Mutating a helical minibinder against an HPt domain

The target is an HPt (histidine phosphotransfer) domain-containing protein from Gemmatimonadota. Its site is a mostly helical surface, with a hydrophobic patch at one end and several arginines at the other. All structures and binding outcomes here are computed, not measured.

Target sequence: MDLSQYAELFLAESREHLSACNQLLLEWERQPAGLTPVSGLFRAVHTVKGMAATMGYARVTDLAHRMESLLDVLRRGAHPATDQLLQLLFRARDALERAVELSVVGRERELEVAEIVADLEHAALRVAAGKVGTPAEAPSEAGGRSSRRRRRAAWCR

Starting binder, 91 residues: DEEEEEEEEIEQEVIQFFLKGHMQFQKKVDEVADSGDKEEVEEYFEIYKIQAEEFAEEIIEESPELAEFVEEKEEDFLEFIEDYVEIILEN

The two are predicted to dock like this:
């Protein structure tokens, strides 16, 4: 076995999950109040993040983490889909797929992610501010971190 | 260096194990969750947790110099399955 074999496996599996994200985003567009598409999106992105962390692909891991943060606040607040959120998440999914593709060939630094990361962070802050159901709200000063990161201290060995 | 080649092979084995673990856990738990059996989801969580812990222990026993490497992968994997189950069981 060599590194190219499991890098190819990672690429194929990640693409499958990200293709599922496209379908879930279209489903959420058709059913904006549905929680099932949001949960499916979170699980797919969470899986890509876990696989990327195993492979040591930091750019993919960081971008997936930012997507998760937005999806987490959307899921917990039962926030409905809006055109702005859907467009952002489609852009993030595309950027994540490109990061995956570049990472497996050692070219991850070629992808500029600052804008999409900032947009994801701003959207998460607006949703966390509690203005549910109103699209394009002004960002709040409250920055939410993913609850997943803070729970490491409770981890049993 | 010849010692580095053996170490790299074991590192590759660790990466492959946890990569496949993510894929298998996700697929199995999604199948079970679609059927609505939350107790079975928790059973798979325990199975994969034990398997990850046993694998990491075996690697450390065989190659103590890789302990930090495999413990990092183990910790990431355990966090992954815990978060995944939490998402499934909350909805």
């Amino acid at each position: 076995m060599d590194l190219s074999q499991y890098a190819e496996l990672f690429l194929a599996e990640s693409r499958e999950h990200l293709s599922a994200c496209n379908q879930l985003l279209l489903e959420w567009e058709r059913q904006p109040a549905g929680l099932t598409p949001v949960s499916g999106l979170f699980r797919a992105v969470h899986t890509v993040k876990g696989m990327a962390a195993t492979m040591g692909y930091a750019r993919v891991t960081d971008l997936a983490h930012r997507m998760e943060s937005l999806l987490d606040v959307l899921r917990r607040g039962a926030h409905p889909a809006t055109d702005q959120l859907l467009q952002l998440l489609f852009r993030a999914r595309d950027a994540l797929e490109r990061a995956v593709e570049l990472s497996v060939v050692g070219r991850e630094r070629e992808l500029e992610v600052a804008e999409i990361v900032a947009d994801l962070e701003h959207a998460a802050l607006r949703v966390a501010a509690g203005k549910v159901g109103t699209p394009a709200e002004a960002p709040s000063e409250a920055g939410g971190r993913s609850s997943r990161r803070r729970r490491r201290a409770a981890w049993c060995r | 260096d010849e010692e580095e080649e053996e170490e790299e092979e074991i590192e590759q084995e660790v990466i492959q194990f946890f990569l496949k673990g993510h894929m298998q856990f996700q697929k199995k738990v999604d199948e079970v969750a679609d059927s609505g059996d939350k107790e079975e989801v928790e059973e798979y969580f325990e199975i994969y947790k034990i398997q990850a812990e046993e694998f990491a222990e075996e690697i450390i026993e065989e190659s103590p110099e890789l302990a930090e490497f495999v413990e990092e992968k183990e910790e990431d994997f355990l966090e992954f399955i815990e978060d995944y189950v939490e998402i499934i069981l909350e909805n």

The binder's helix 1 lies along target Tyr6, Glu13, His17 and Met51, while helix 3 runs from target Thr54 past His46 to Arg75. Each design is compared with the parent, the best design so far, and its mutations carry forward only if it becomes the new parent. Most designs also shift the binder's pose, so explanations are inferences.

1. K20P/D30N/L78R/E90L scores below the parent. Binder Asp30 trades its salt bridge to target Arg43 for a hydrogen bond, and Leu90 cannot replace the salt bridges to target Arg75 and Arg76. Proline may also distort helix 1, so the cause could be charge, backbone or both.

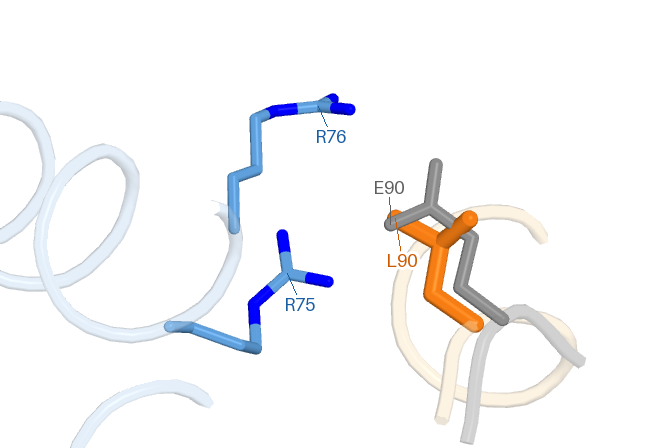
E90L beside target Arg75 and Arg76, with the old side chain gray, the new one orange and target residues blue. Each close-up shows one of several predicted models, with close polar atoms joined by dashes; only those that persist from model to model count as bonds in the text.

2. Y84V is a much poorer predicted binder. The tyrosine on helix 3 rests against target Arg43 and His46, whereas valine only grazes His46. A short, branched side chain probably cannot cover the surface that the ring does.

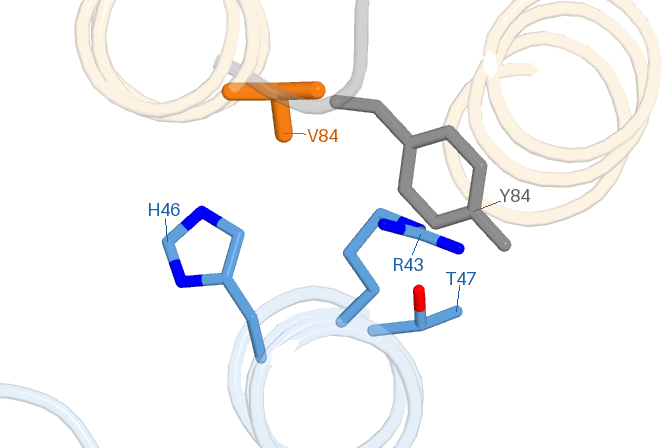
Y84V with target Arg43, His46 and Thr47.

3. F80D underperforms in silico. Binder Phe80 lies against target His46 and Thr47. Aspartate hydrogen-bonds to His46 but gives up that packing, which suggests that a small charged group is a poor substitute for the ring.

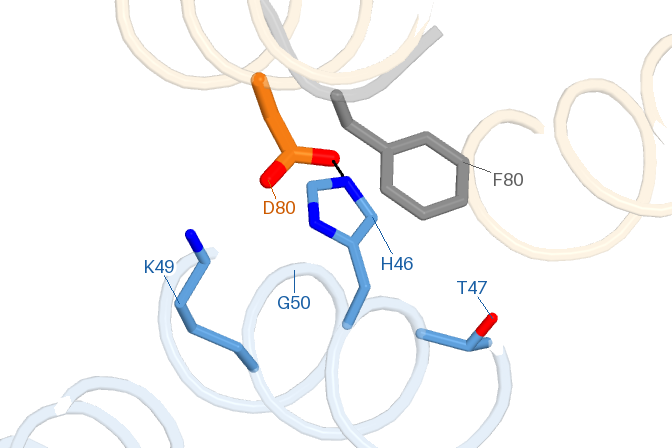
F80D with target His46, Thr47, Lys49 and Gly50.

4. Q12N/M23Q/E53I/F80A scores far below the parent. Binder Met23 reaches target Leu9, Glu13 and Met51, but glutamine keeps only Glu13. Ala80 retains the backbone hydrogen bond to target His46 without the ring's packing. Both hydrophobic losses are plausible causes.

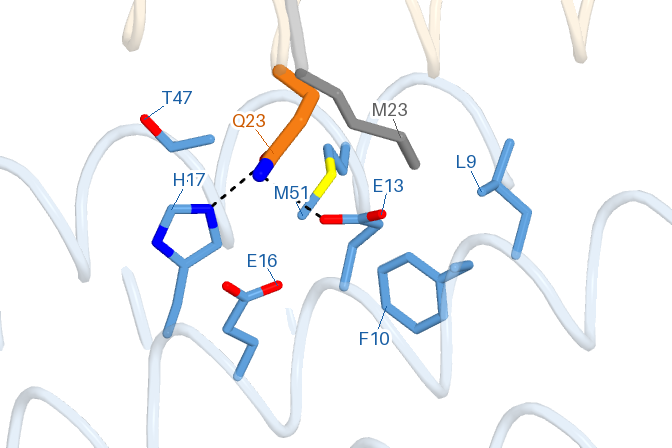
M23Q among target Leu9, Phe10, Glu13, His17 and Met51.

5. With K73Q/L78V/E86G/I87L, predicted binding is much weaker. Binder Gln73 loses lysine's hydrogen bonds to the backbone of target Ala53 and Thr54, and the salt bridge from binder Asp30 to target Arg43 disappears. Leu87 still covers target Phe42 and Arg43. Glycine may loosen helix 3, but no single culprit is isolated.

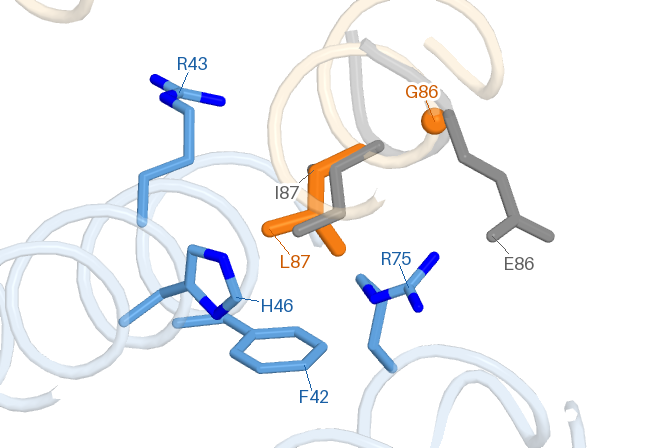
I87L and E86G near target Phe42, Arg43, His46 and Arg75, with the old binder laid onto the new pose.

6. H22Q/E75D/D83Y/E90T scores level with the parent. Binder Gln22 preserves the hydrogen bond to target Gly50's backbone, and Tyr83 takes over the contact with target His46. Thr90 replaces salt bridges with a hydrogen bond to target Arg75. New contacts with Trp155 in the target's tail bring no net gain.

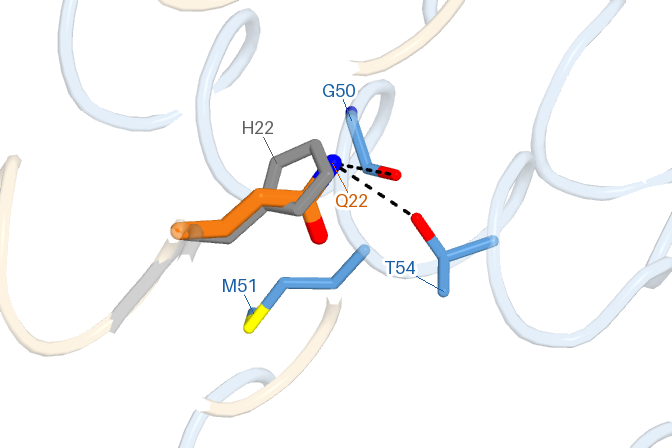
H22Q with target Gly50, Met51 and Thr54, with the old binder laid onto the new pose.

7. Q26L underperforms badly in silico. Binder Gln26 hydrogen-bonds to target His17 and touches Thr47, while leucine keeps only Thr47. The salt bridge from binder Lys27 to target Glu13 also breaks. In this parent, leucine seems to unsettle a polar stretch of the interface.

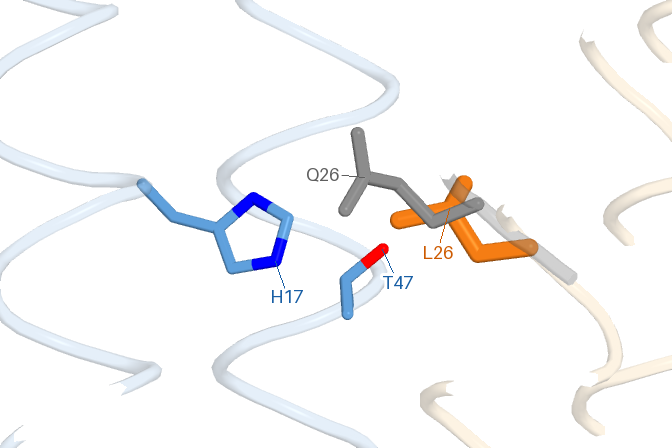
Q26L with target His17 and Thr47.

8. M23E/K27R/E75Y/L78R is a far poorer predicted binder. Binder Glu23 gains a hydrogen bond to target His17, but leaves Leu9 and places a negative charge beside Glu13. Arg27 fails to keep lysine's salt bridge to that glutamate, so repulsion is a likely contributor. The other two positions lie off the interface.

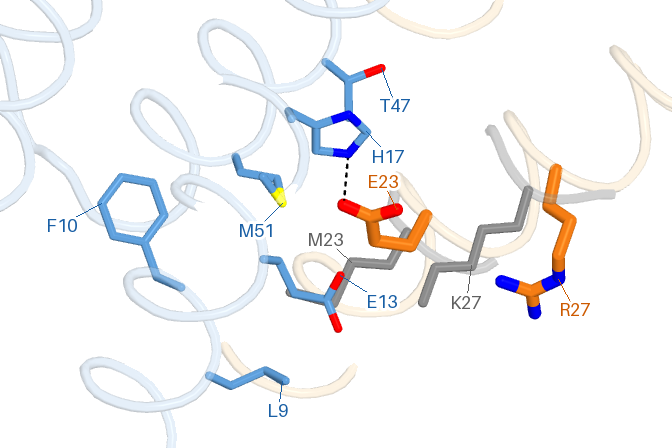
M23E and K27R near target Leu9, Glu13, His17 and Met51.

9. Q12M/Q26K/K27L/K73L scores well below the parent. Binder Met12 extends its contacts from target Tyr6 to Met1 and Leu3. However, Lys26 loses the hydrogen bond to target His17, Leu27 the salt bridge to Glu13, and Leu73 the bonds to Ala53 and Thr54. Together these losses could mask any benefit from Met12.

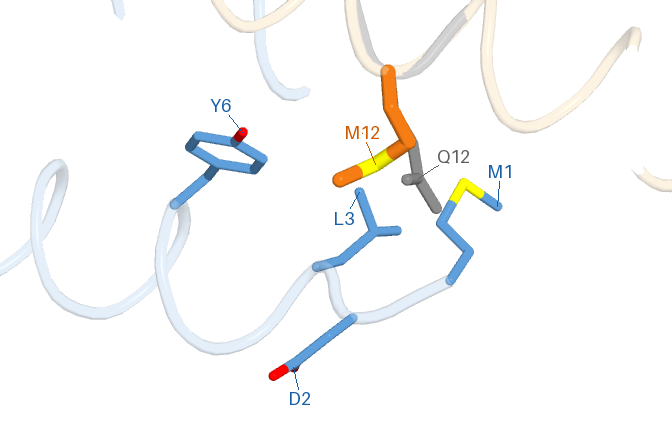
Q12M with target Met1, Asp2, Leu3 and Tyr6, with the old binder laid onto the new pose.

10. H22I outperforms the parent in silico and replaces it. Isoleucine on helix 1 gives up histidine's hydrogen bond to target Gly50's backbone but stays against Gly50 and Met51. Glycine leaves an open patch beside the methionine, and a nonpolar side chain probably fills it at less cost in shedding water.

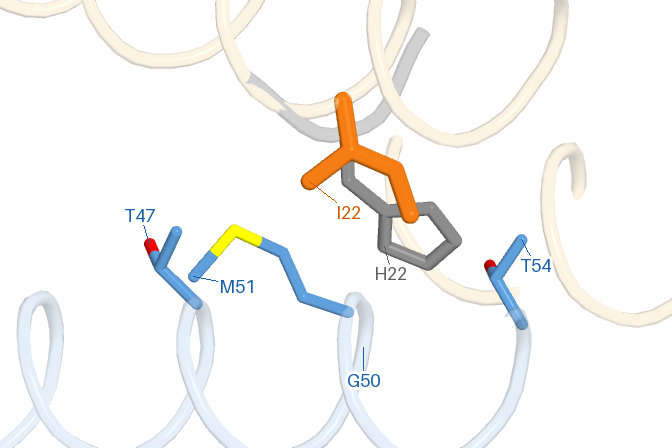
H22I with target Thr47, Gly50, Met51 and Thr54.

11. E11T/K20L/K73E/E75D leaves predicted binding about unchanged. Binder Leu20 draws back from target Leu9, and Glu73 loses the hydrogen bond to target Thr54's backbone. Tolerance of a charge reversal suggests that Lys73 is dispensable in this parent.

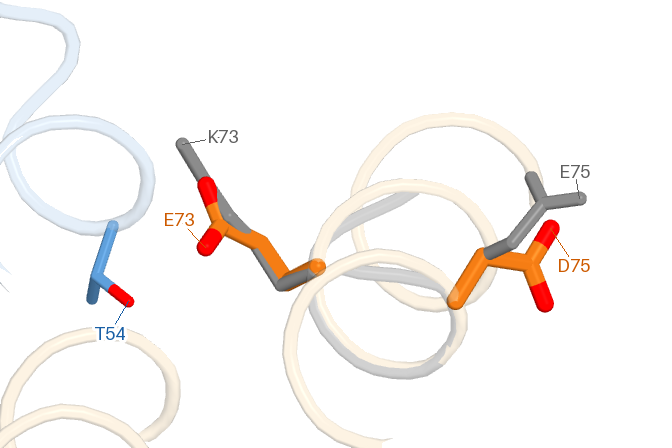
K73E and E75D with target Thr54, with the old binder laid onto the new pose.

12. E11K/K20L/E75Q/I88V ties with the parent in silico. Binder Leu20 again only brushes target Leu9, and the shorter Val88 nearly loses target Arg43. Neither contact appears to matter much, and positions 11 and 75 make no lasting contact.

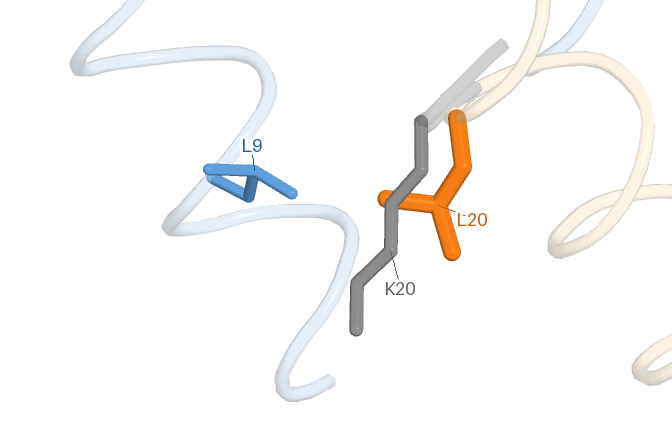
K20L beside target Leu9.

13. Q12I/A33D/D76N/D83G is a better predicted binder and becomes the parent. Binder Ile12 moves from target Tyr6 to the hydrophobic Met1 and Leu3, and Asp33 adds a salt bridge to target Arg43. Asn76 hydrogen-bonds to target Thr54 and Gly50's backbone, while Gly83 largely withdraws from His46. The gain belongs to the set as a whole.

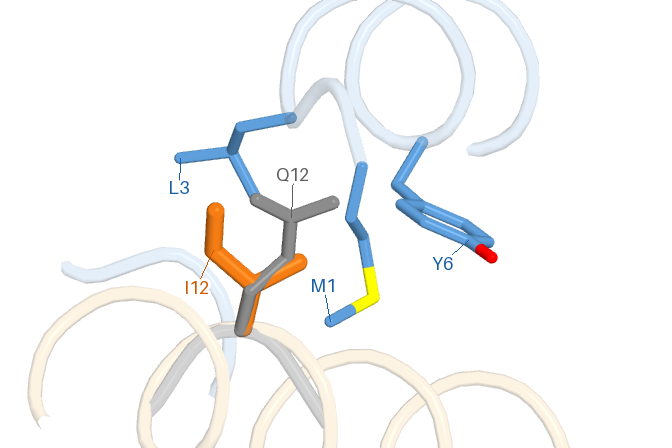
Q12I with target Met1, Leu3 and Tyr6, with the old binder laid onto the new pose.

14. Q16M scores about the same as the parent. Methionine keeps glutamine's contact with target Tyr6 and adds Gln5, but binder Ile12 leaves target Met1 and Ile15 switches from Leu3 to Tyr6. The packing seems to be rearranged rather than improved.

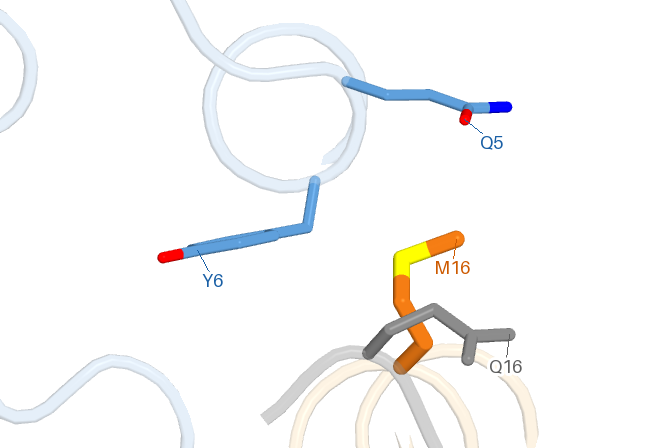
Q16M with target Gln5 and Tyr6.

15. For E11K/Q16K/Q26V/E79D, predicted binding holds steady. Binder Lys11 reaches target Met1, and Lys16 stays on Tyr6. Val26 keeps target Thr47 but loses His17, and binder Lys27's salt bridge breaks, much as with Q26L. This parent's Gln26 already lacks the hydrogen bond to His17, so there may be less to lose.

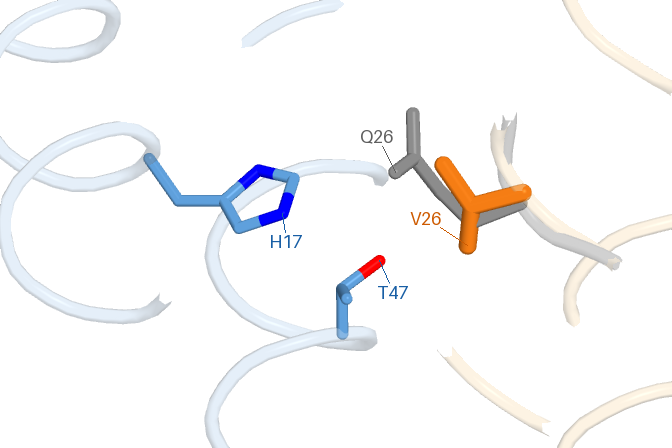
Q26V with target His17 and Thr47, with the old binder laid onto the new pose.

16. E9K/Q16K/Q26V/I88A also scores on a par with the parent. Binder Val26 repeats the same losses, and Lys9 makes no lasting contact. Ala88 retreats from target Arg43 while binder Ile87 moves onto it, perhaps compensating.

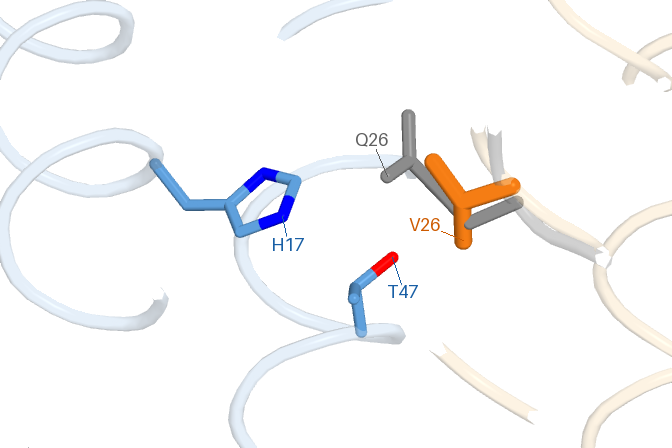
Q26V in this design, with target His17 and Thr47.

17. E13Q makes no real difference in silico. The binder's Glu13 only skims target Met1, and glutamine has no persistent contact, so little is at stake.

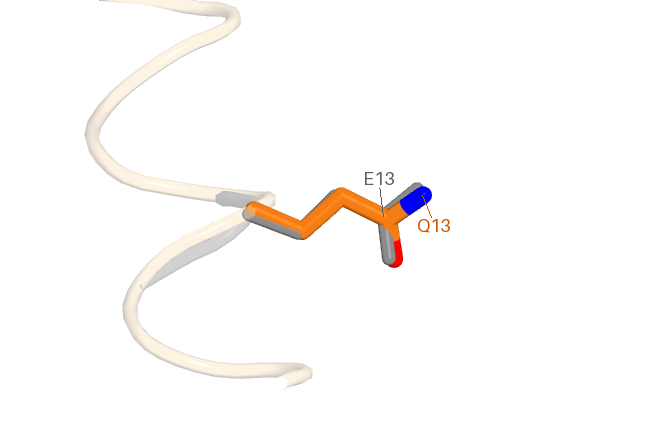
E13Q, with the old binder laid onto the new pose and no target residue near enough to draw.

18. N76D is an equally good predicted binder. Restoring aspartate removes the hydrogen bonds to target Gly50 and Thr54 and leaves a contact with Ala53. This suggests that the gain in design 13 owes more to its other three mutations.

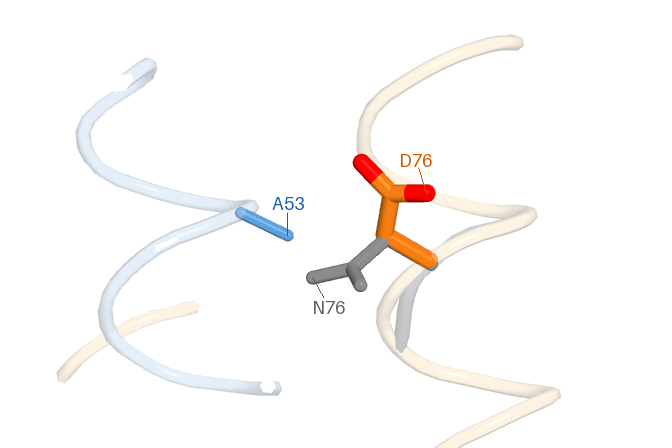
N76D beside target Ala53, with the old binder laid onto the new pose.

The best design overall is design 13, which carries Q12I/H22I/A33D/D76N/D83G relative to the start. It scores above the starting binder, and its interface is predicted with confidence.

Final sequence: DEEEEEEEEIEIEVIQFFLKGIMQFQKKVDEVDDSGDKEEVEEYFEIYKIQAEEFAEEIIEESPELAEFVEEKEENFLEFIEGYVEIILEN

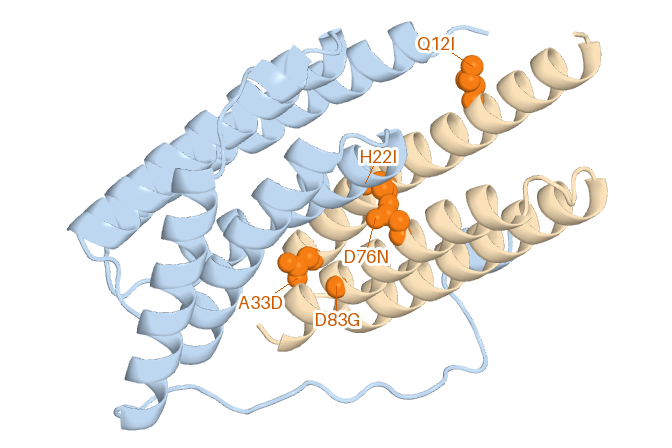
The final complex, with the target pale blue, the binder pale orange and side chains that differ from the start as orange spheres.

On helix 1, the predictions favor hydrophobic side chains facing the target's nonpolar patch. The clearest case is binder Ile22 against target Gly50 and Met51. Binder Met23 on target Leu9 and Met51, and Ile12 on Met1 and Leu3, fit the pattern but are only tested alongside other mutations. On helix 3, the predictions favor aromatic rings at binder positions 80 and 84, covering target Arg43, His46 and Thr47.

Around that core, the best design pairs binder Asp30 and Asp33 with target Arg43, Glu86 with Arg76, Glu90 with Arg75, and Lys27 with Glu13, though not every pair appears essential. Glutamine is the safest choice at binder position 26, with valine tolerated in the final parent. The predictions argue against small replacements for either ring, leucine at 26 in the starting background, and probably an acid at 23 beside the target's Glu13.